The target is an HD domain-containing protein from Actinomycetota, possibly a single domain of it. The binder is a nanobody of 114 residues, numbered sequentially along the chain and not by an antibody scheme. Every structure and binding outcome here is a computer prediction, and none has been measured.

Target sequence: MGVHVGDLLRTIEEWGEVGDRRSELRLLALVHDSLKFQVSNRLPKAGRNDHAVRARLFAEDYTDDERLLSTIEQHDRPYQIWRRLRRAGRPDERAFARMLESVPDLSLFLRFVELDGSTAGKNPEPVDWFRGELRRRRPV

Starting nanobody: DVQLQESGGGLVQAGGSLRLSCAASGSDLDFLDSGWWRQAPGKEREFVARIEVLGVIKLADSVKGRFTISIDSAENTLALQMNRLKPEDTAVYYCFAYESRNYWGQGTQVTVSS

Modelled complex:
């Protein structure tokens, strides 16, 4: 089921996001939503790993901030890793580590992953799993 | 589902302190985002403070330097230490938590007299 940008923006406000984080999440939500509409009309739909590459390239029109760019590029990775875990019965620790190395602002990343996964009807398990994994790996 | 119960509100003189508590059940606060909102009479509800699962703390500008938010993991309680209280801090304070959706407590009244 698709995500309506209005729902994402409302959720950001319901979460009580303030300051820079609020602005960053609102930009990410708008870029993410625009990508769904405009990628089919503007960027070539390369057959390989085009969603992550296209999303980052599109976002570069709006920001130089690597924290935001990496968040957009990597935002589907937690779901992909969770799906492989479900099928294989074992976590892909190397993929998880590479994802963490690719994301300089983990707090922002988690928040956007939570935002993207918050729409009605979506399975909460991938996001709940990812949050739990990050919490368990957090130094005290 | 998460259940939240606030306590610790009351009447205090300006310049004084109060500590609010929020007992959580149904889920572990260490694995949630949680925090406080408040609503003064005749005003819209406003954000006060949040502590996120990765340890990031966010405070509204109006309370920075005066309020501190924390979690007691052993008791599964969220606390808000409110110092140097002002009459403008008078409001009903609500505990909230987020896990897929928002969960709210019923609120506790804080009244700061001049």
């Amino acid at each position: 089921m698709g995500v309506h940008v209005g729902d994402l923006l409302r959720t950001i406000e319901e979460w009580g996001e303030v300051g820079d984080r609020r602005s960053e999440l609102r930009l990410l939500a708008l870029v993410h939503d625009s990508l769904k509409f405009q990628v089919s009309n503007r960027l070539p739909k390369a057959g390989r790993n085009d969603h992550a590459v296209r999303a980052r390239l599109f976002a570069e029109d709006y920001t130089d901030d690597e924290r935001l760019l990496s968040t957009i590029e990597q935002h589907d990775r937690p779901y992909q890793i969770w799906r492989r875990l479900r099928r294989a019965g074992r976590p892909d620790e190397r993929a998880f580590a590479r994802m963490l190395e690719s994301v300089p602002d983990l707090s922002l990343f988690l928040r956007f992953v939570e935002l993207d996964g918050s729409t009605a009807g979506k399975n909460p398990e991938p996001v709940d799993w990812f949050r739990g994994e990050l919490r368990r790996r957090r130094p005290v | 589902d998460v259940q939240l119960q606030e306590s610790g509100g009351g009447l205090v003189q300006a310049g004084g302190s109060l500590r609010l508590s929020c007992a959580a059940s149904g889920s572990d606060l260490d694995f949630l985002d949680s925090g406080w909102w408040r609503q003064a009479p005749g005003k819209e509800r406003e954000f006060v403070a949040r502590i996120e699962v990765l340890g990031v703390i966010k405070l509204a500008d109006s309370v920075k330097g005066r309020f501190t938010i924390s979690i007691d993991s052993a008791e599964n309680t969220l606390a808000l230490q409110m110092n140097r209280l002002k009459p403008e801090d008078t409001a009903v304070y609500y505990c909230f938590a987020y896990e897929s959706r928002n969960y709210w407590g019923q609120g506790t009244q804080v009244t700061v007299s001049s």

The site is mostly helical. It takes in the target's Trp15 and its acidic neighbours, a stretch from Leu106 to Ser118, and another from Pro124 to Arg138. Each round makes substitutions in the incumbent, the best nanobody so far, and is judged against it.

The first round changes valine 56 to aspartate in CDR2 and tyrosine 98 to alanine in CDR3. Val56 grazes the target's Arg21 and Ser107, while Tyr98 rests against its Trp15. Does this pair gain affinity? No, predicted affinity falls sharply, and the variant cannot be placed reliably on the target. Losing the ring beside Trp15 is a plausible cause, though the new charge at 56 could also contribute.

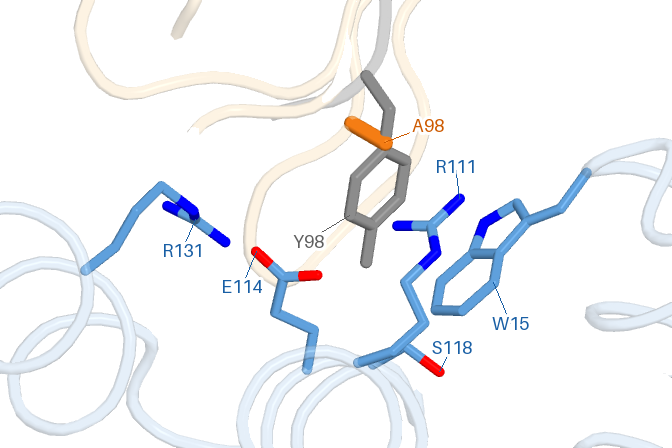
Tyrosine 98 to alanine near the target's Trp15 and Ser118, with the old side chain gray, the new one orange and target residues blue. These views use one predicted model apiece and draw its polar contacts as dashes; the text follows the consensus of the predictions, so the two can differ.

In CDR1, Phe31 lies against the target's Gly132 and Arg135. What is the binding verdict on phenylalanine 31 to leucine? Unfavorable: predicted binding is much weaker, with no dependable pose. In this setting, the smaller leucine may not make up for the ring's broad contact with the helix.

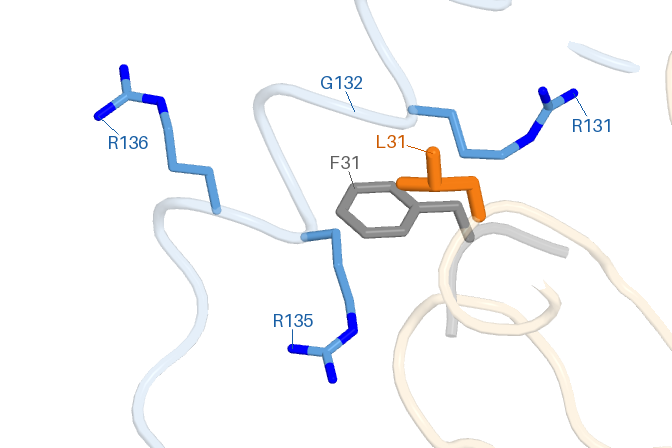
Phenylalanine 31 to leucine beside the target's Gly132 and Arg135.

Next come aspartate 33 to leucine in CDR1, glutamate 52 to aspartate in CDR2 and asparagine 102 to serine in CDR3. Asp33 forms a salt bridge with the target's Arg111 but sits near its like-charged Glu114. Glu52 pairs with the target's Arg21, hydrogen-bonds to Ser107 and lies close to Glu17, while Asn102 skims the target's Glu14 and Trp15. Is the set harmful or helpful to the complex? Helpful, by the prediction, and all three substitutions enter the incumbent.

Leu33 now nestles against the target's Trp15 and Arg111, Ser102 hydrogen-bonds to its Glu14, and Asp52 makes only light contacts. The binder's Phe31 and framework Trp37 also gain hydrogen bonds involving backbone atoms. Trading salt bridges for nonpolar contact and less like-charge crowding may explain the gain, but no single substitution can claim it.

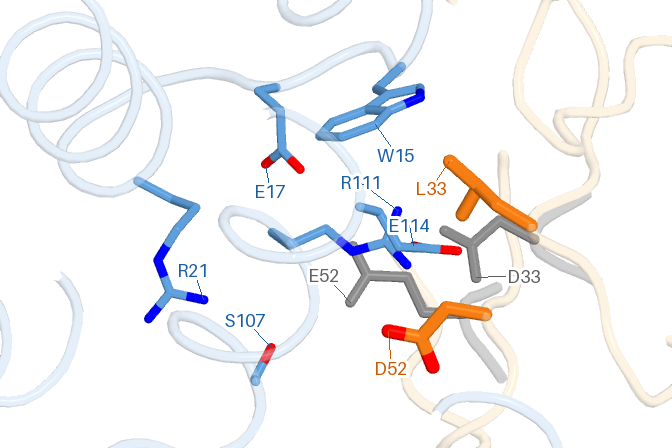
Glutamate 52 to aspartate and aspartate 33 to leucine among the target's Trp15, Glu17, Arg21 and Arg111.

Arg50 in CDR2 hydrogen-bonds to the backbone of the target's Trp15 and Gly16 and forms a salt bridge with Glu17. Ser100 in CDR3 brushes the target's Ser118, Pro124 and Asp128. Would you call arginine 50 to glutamine with serine 100 to proline beneficial, detrimental or neutral? Strongly detrimental in the model, which finds no convincing complex. Glutamine gives up the positive charge, and proline may distort the loop.

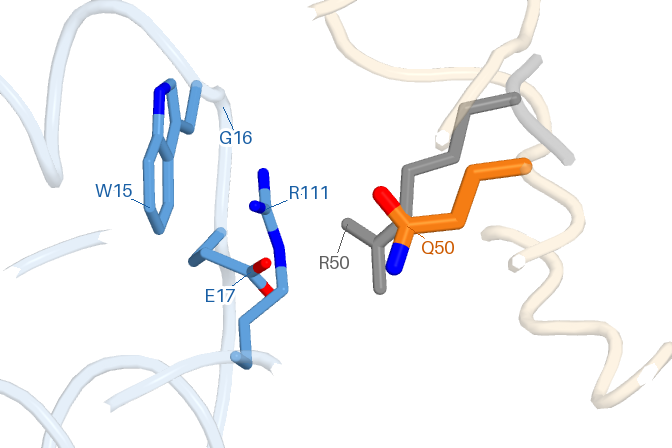
Arginine 50 to glutamine beside the target's Trp15, Gly16 and Glu17.

Leu32 in CDR1 only just reaches the target's Arg131, and Ser102 holds its hydrogen bond to the target's Glu14. Is leucine 32 to proline with serine 102 to arginine likely to harm binding? Yes, severe harm is predicted, and the pose becomes uncertain. Arginine might seem a natural partner for glutamate, but it could be too long here, or proline could bend CDR1 out of shape.

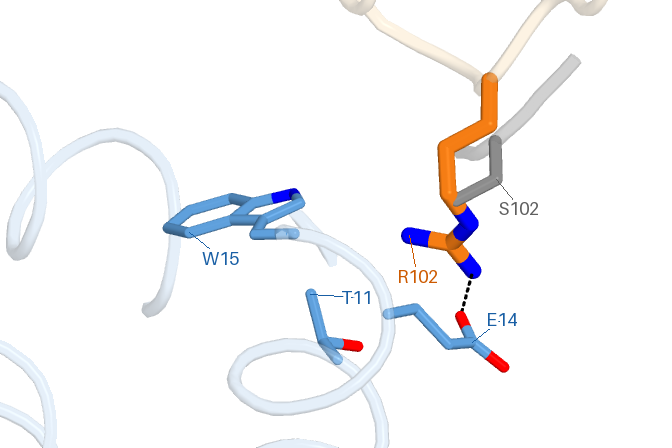
Serine 102 to arginine near the target's Thr11, Glu14 and Trp15.

Lys58 in CDR2 has only a glancing contact with the target's Val18. Does lysine 58 to tryptophan give a stronger or weaker binder than the incumbent? The computed binding is far weaker, with no trustworthy placement. So slight a contact does not explain the loss.

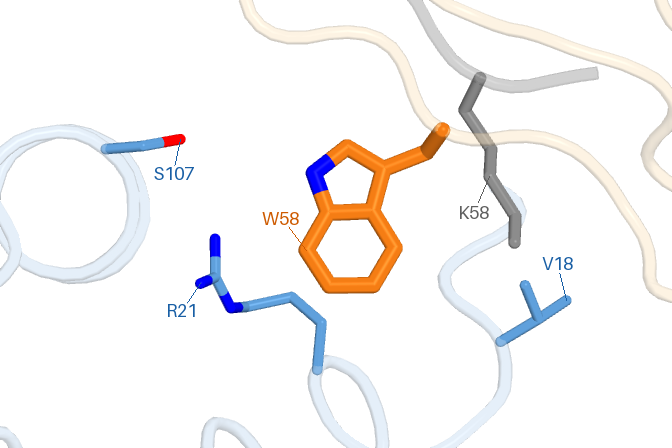
Lysine 58 to tryptophan near the target's Val18 and Arg21.

At the base of CDR3, Phe96 presses against the target's Glu14 and Trp15. Is phenylalanine 96 to leucine a gain-of-affinity substitution? No, expected affinity drops steeply and no clear pose emerges. Leucine keeps the nonpolar character, so the ring's size or flat shape probably matters.

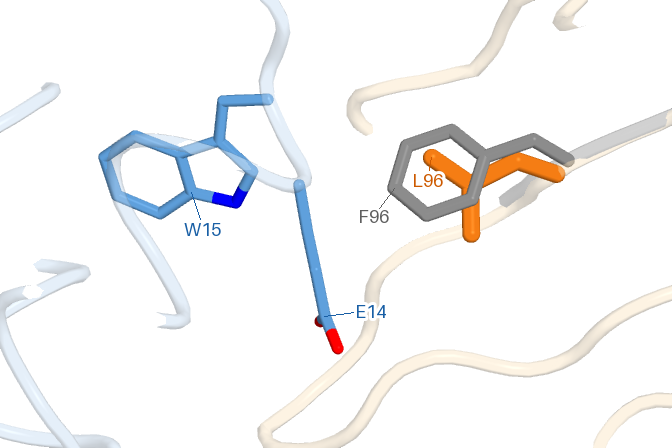
Phenylalanine 96 to leucine beside the target's Glu14 and Trp15.

Another round combines leucine 32 to isoleucine with aspartate 52 to arginine. Leu32 sits at the edge of the target's Arg131, and Asp52 lightly meets its Ser107, Arg111 and Arg138. What is the verdict? Very unfavorable for predicted binding, leaving the arrangement in doubt. A positive charge among target arginines is the likelier problem, although isoleucine is not tested separately.

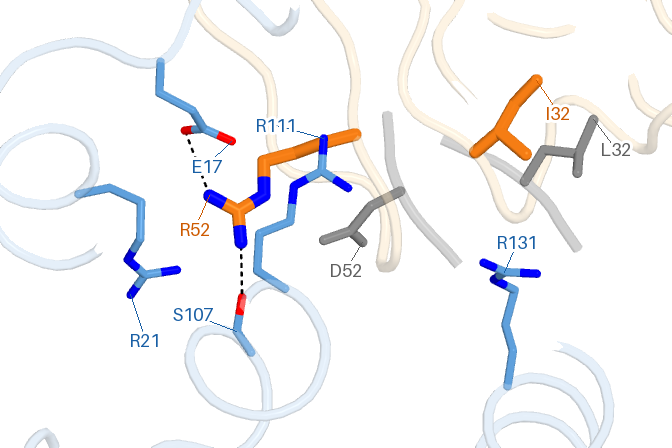
Aspartate 52 to arginine and leucine 32 to isoleucine, with the target's Ser107, Arg111 and Arg131.

Now consider glycine 55 to tyrosine in CDR2, phenylalanine 96 to tyrosine and tyrosine 98 to arginine. Gly55 grazes the target's Arg138, Phe96 lies on its Glu14 and Trp15, and Tyr98 lies on its Thr11 and Trp15. Do these harm or help the complex? They are predicted to harm it badly, and no reliable pose remains. Both residues beside Trp15 become more polar, which may suit its ring poorly, while replacing glycine could strain CDR2.

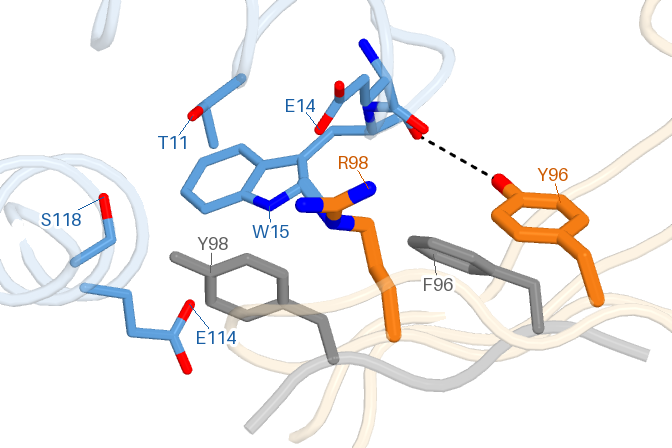
Tyrosine 98 to arginine and phenylalanine 96 to tyrosine around the target's Thr11, Glu14 and Trp15.

Leu33 contacts the target's Trp15 and Arg111. Glu99 in CDR3 forms a salt bridge with the target's Arg131 but is also near its Asp128. Which label fits leucine 33 to arginine with glutamate 99 to glycine: beneficial, detrimental or neutral? Detrimental, with a large predicted loss and no settled pose. Arginine at 33 would face the like charge of Arg111, and glycine removes a salt bridge and may loosen the loop.

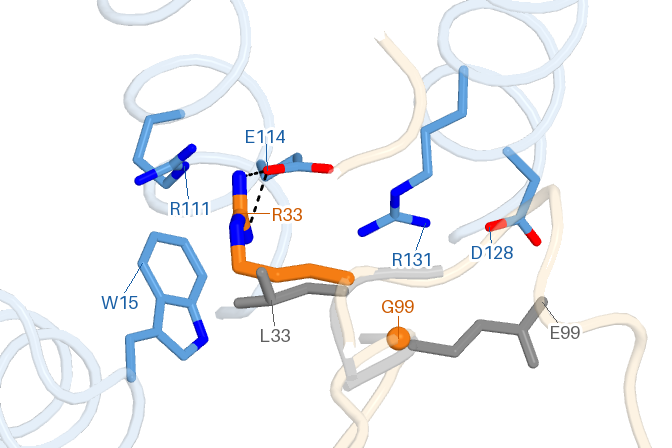
Leucine 33 to arginine and glutamate 99 to glycine, with the target's Trp15, Arg111, Asp128 and Arg131.

Is leucine 33 to tryptophan, at that same spot against the target's Trp15 and Arg111, likely to be harmful? Yes, modelled binding is much poorer, and the variant has no credible placement. Tryptophan can stack with both kinds of neighbour, but there may be too little room for it.

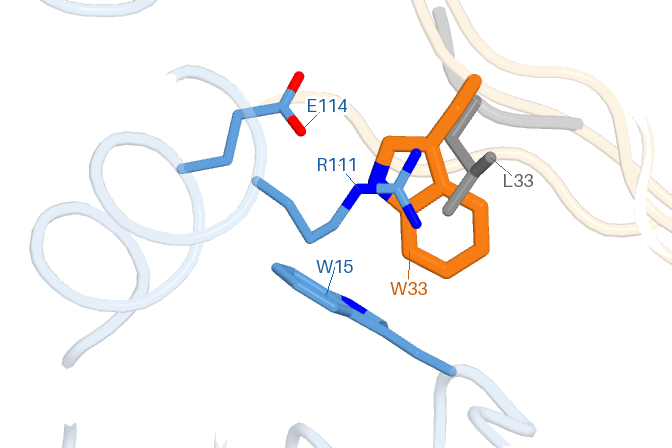
Leucine 33 to tryptophan near the target's Trp15, Arg111 and Glu114.

Lys58 still skims the target's Val18, and Phe96 still meets its Glu14 and Trp15. With lysine 58 to leucine and phenylalanine 96 to arginine, is the variant stronger or weaker than the incumbent? Far weaker in the prediction, with its position unresolved. Any attraction to Glu14 apparently fails to offset the lost ring, the change at 58, or both.

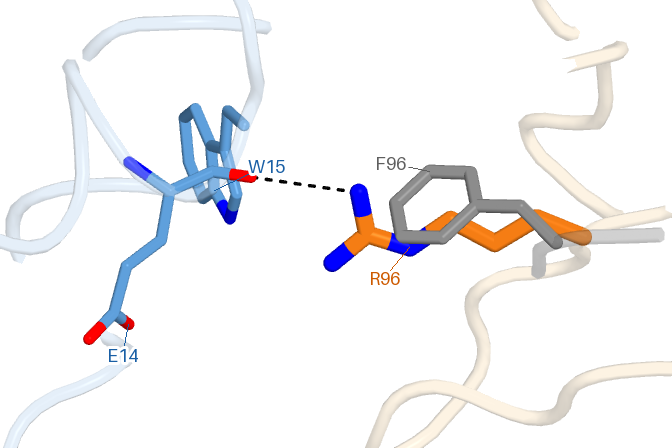
Phenylalanine 96 to arginine beside the target's Glu14 and Trp15.

Does leucine 33 to glutamate, replacing the nonpolar contact with the target's Trp15 and Arg111, gain affinity? No, computed affinity is greatly reduced and the pose is unreliable. Glutamate could pair with Arg111, but like the starting aspartate it would probably sit near the target's Glu114 and offer Trp15 little.

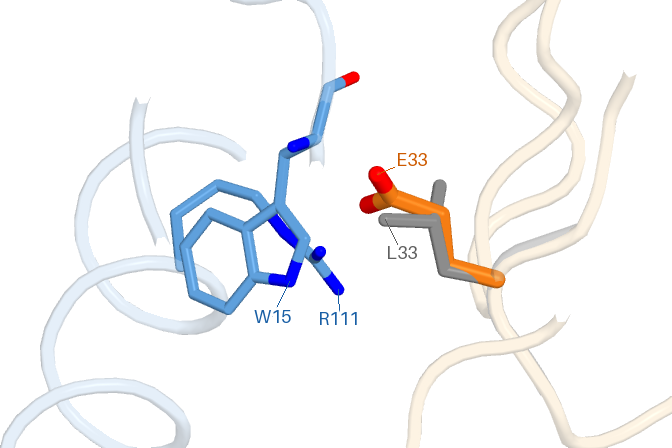
Leucine 33 to glutamate, laid onto the earlier design's pose beside the target's Trp15 and Arg111.

In the current incumbent, Phe31 lies against the target's Gly132 and Arg135 and makes a backbone hydrogen bond with its Arg131. What is the verdict on phenylalanine 31 to leucine here? Favorable: predicted binding is much stronger, and this variant becomes the incumbent.

Leu31 keeps the hydrogen bond and the contact with Arg135 but no longer rests on Gly132, which does not explain such a gain. The same substitution fared badly in the starting design. The intervening changes at 33, 52 and 102 may seat CDR1 differently, so a substitution is best judged in the sequence that will carry it.

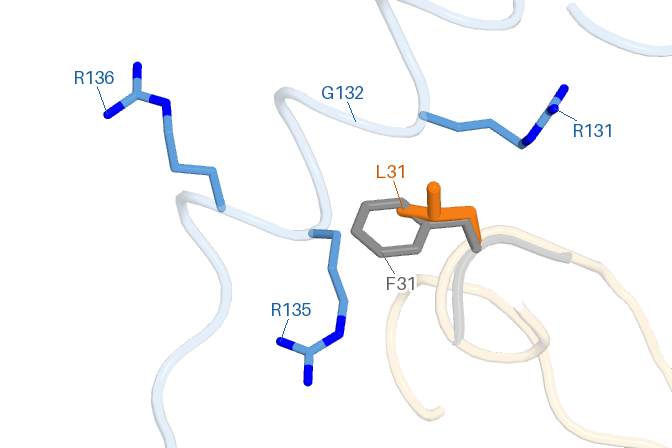
Phenylalanine 31 to leucine with the target's Arg131, Gly132 and Arg135.

Leu54 in CDR2 fits among the target's Leu106, Ser107, Leu110 and Leu134, while Leu33 stays against its Trp15 and Arg111. Is leucine 33 to isoleucine with leucine 54 to phenylalanine harmful or helpful? Very harmful by the model's estimate, with no well-defined complex. Both positions stay hydrophobic, which points to shape: the ring may overfill the leucine patch, or isoleucine may branch too near the backbone.

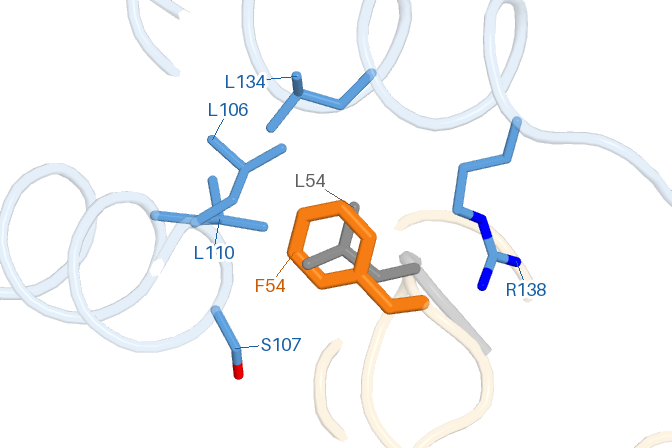
Leucine 54 to phenylalanine among the target's Leu106, Ser107, Leu110 and Leu134.

Take arginine 50 to glutamine, valine 56 to leucine and serine 100 to tyrosine. Arg50 bonds to the target's Trp15 backbone and Glu17, Val56 brushes its Ser107, and Ser100 just reaches its Ser118 and Pro124. Is this beneficial, detrimental or neutral? Heavily detrimental to expected binding, and again the pose is in doubt. Both variants lacking Arg50 fare poorly, suggesting that its salt bridge matters, but both also alter position 100.

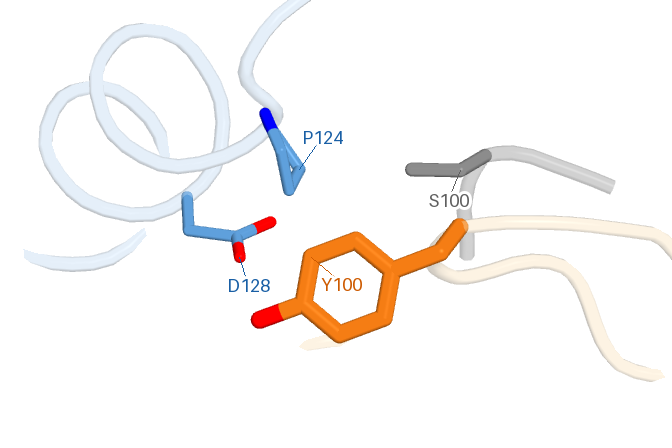
Serine 100 to tyrosine, laid onto the earlier design's pose near the target's Pro124 and Asp128.

Tyr98 rests on the target's Thr11 and Trp15, and Glu99 pairs with its Arg131 while lying near Asp128. Is tyrosine 98 to phenylalanine with glutamate 99 to arginine likely to harm binding? No, it is predicted to be beneficial, and both substitutions are kept.

Phe98 retains the ring's contacts and adds the target's Ser118. Arg99 switches partners, forming a salt bridge with the target's Asp128 and leaning on Pro124, though it now has like charge with Arg131. The binder's Asp52 also settles against the target's Arg111. The added packing may account for the gain, but the two substitutions are not tested apart.

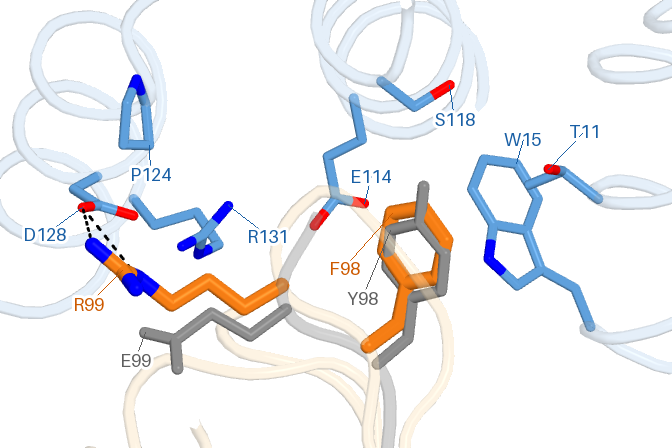
Tyrosine 98 to phenylalanine and glutamate 99 to arginine, with the target's Trp15, Ser118, Pro124, Asp128 and Arg131.

This variant is the best overall, with a confidently modelled interface and far better predicted binding than the start. It carries Leu31, Leu33, Asp52, Phe98, Arg99 and Ser102.

Final nanobody: DVQLQESGGGLVQAGGSLRLSCAASGSDLDLLLSGWWRQAPGKEREFVARIDVLGVIKLADSVKGRFTISIDSAENTLALQMNRLKPEDTAVYYCFAFRSRSYWGQGTQVTVSS

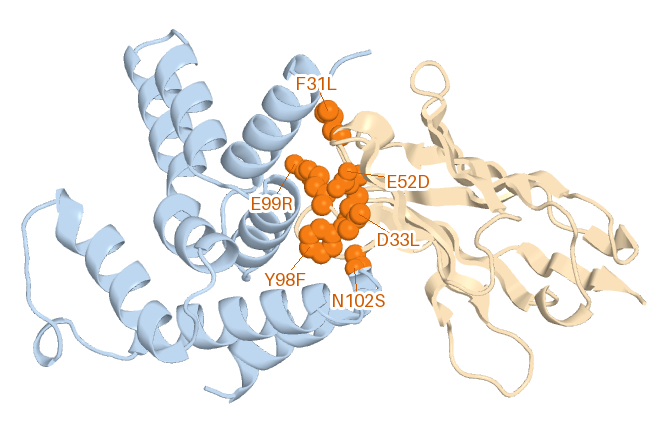
The final complex, with the target pale blue, the binder pale orange and side chains that differ from the start as orange spheres.

The predictions favor a binder that surrounds the target's Trp15 with well-fitted nonpolar side chains: leucine at 33 and an aromatic ring at 98. Framework Trp37 and Phe47 cover the target's neighbouring Gly16. Phenylalanine is also preferred at binder position 96, although it is not among the final design's main contacts. Across the site, the binder's Leu54 fills the target's leucine patch and its Val53 lies along Arg131 and Arg135. Leucine at 31 is favored only with the changes at 33, 52 and 102 in place.

Around these contacts, the predictions favor complementary polar groups. The binder's Asp30 and Asp52 pair with the target's Arg135 and Arg111, its Arg50 and Arg99 pair with the target's Glu17 and Asp128, and its small Ser102 hydrogen-bonds to the target's Glu14.

The clearest things to avoid are tryptophan or glutamate at binder position 33, leucine at 96 and tryptophan at 58, each predicted to be costly on its own. On weaker evidence from combined substitutions, the predictions also disfavor losing Arg50 or the ring at 98, placing arginine at 33 or 52, enlarging Leu54, and putting proline at 32 or 100.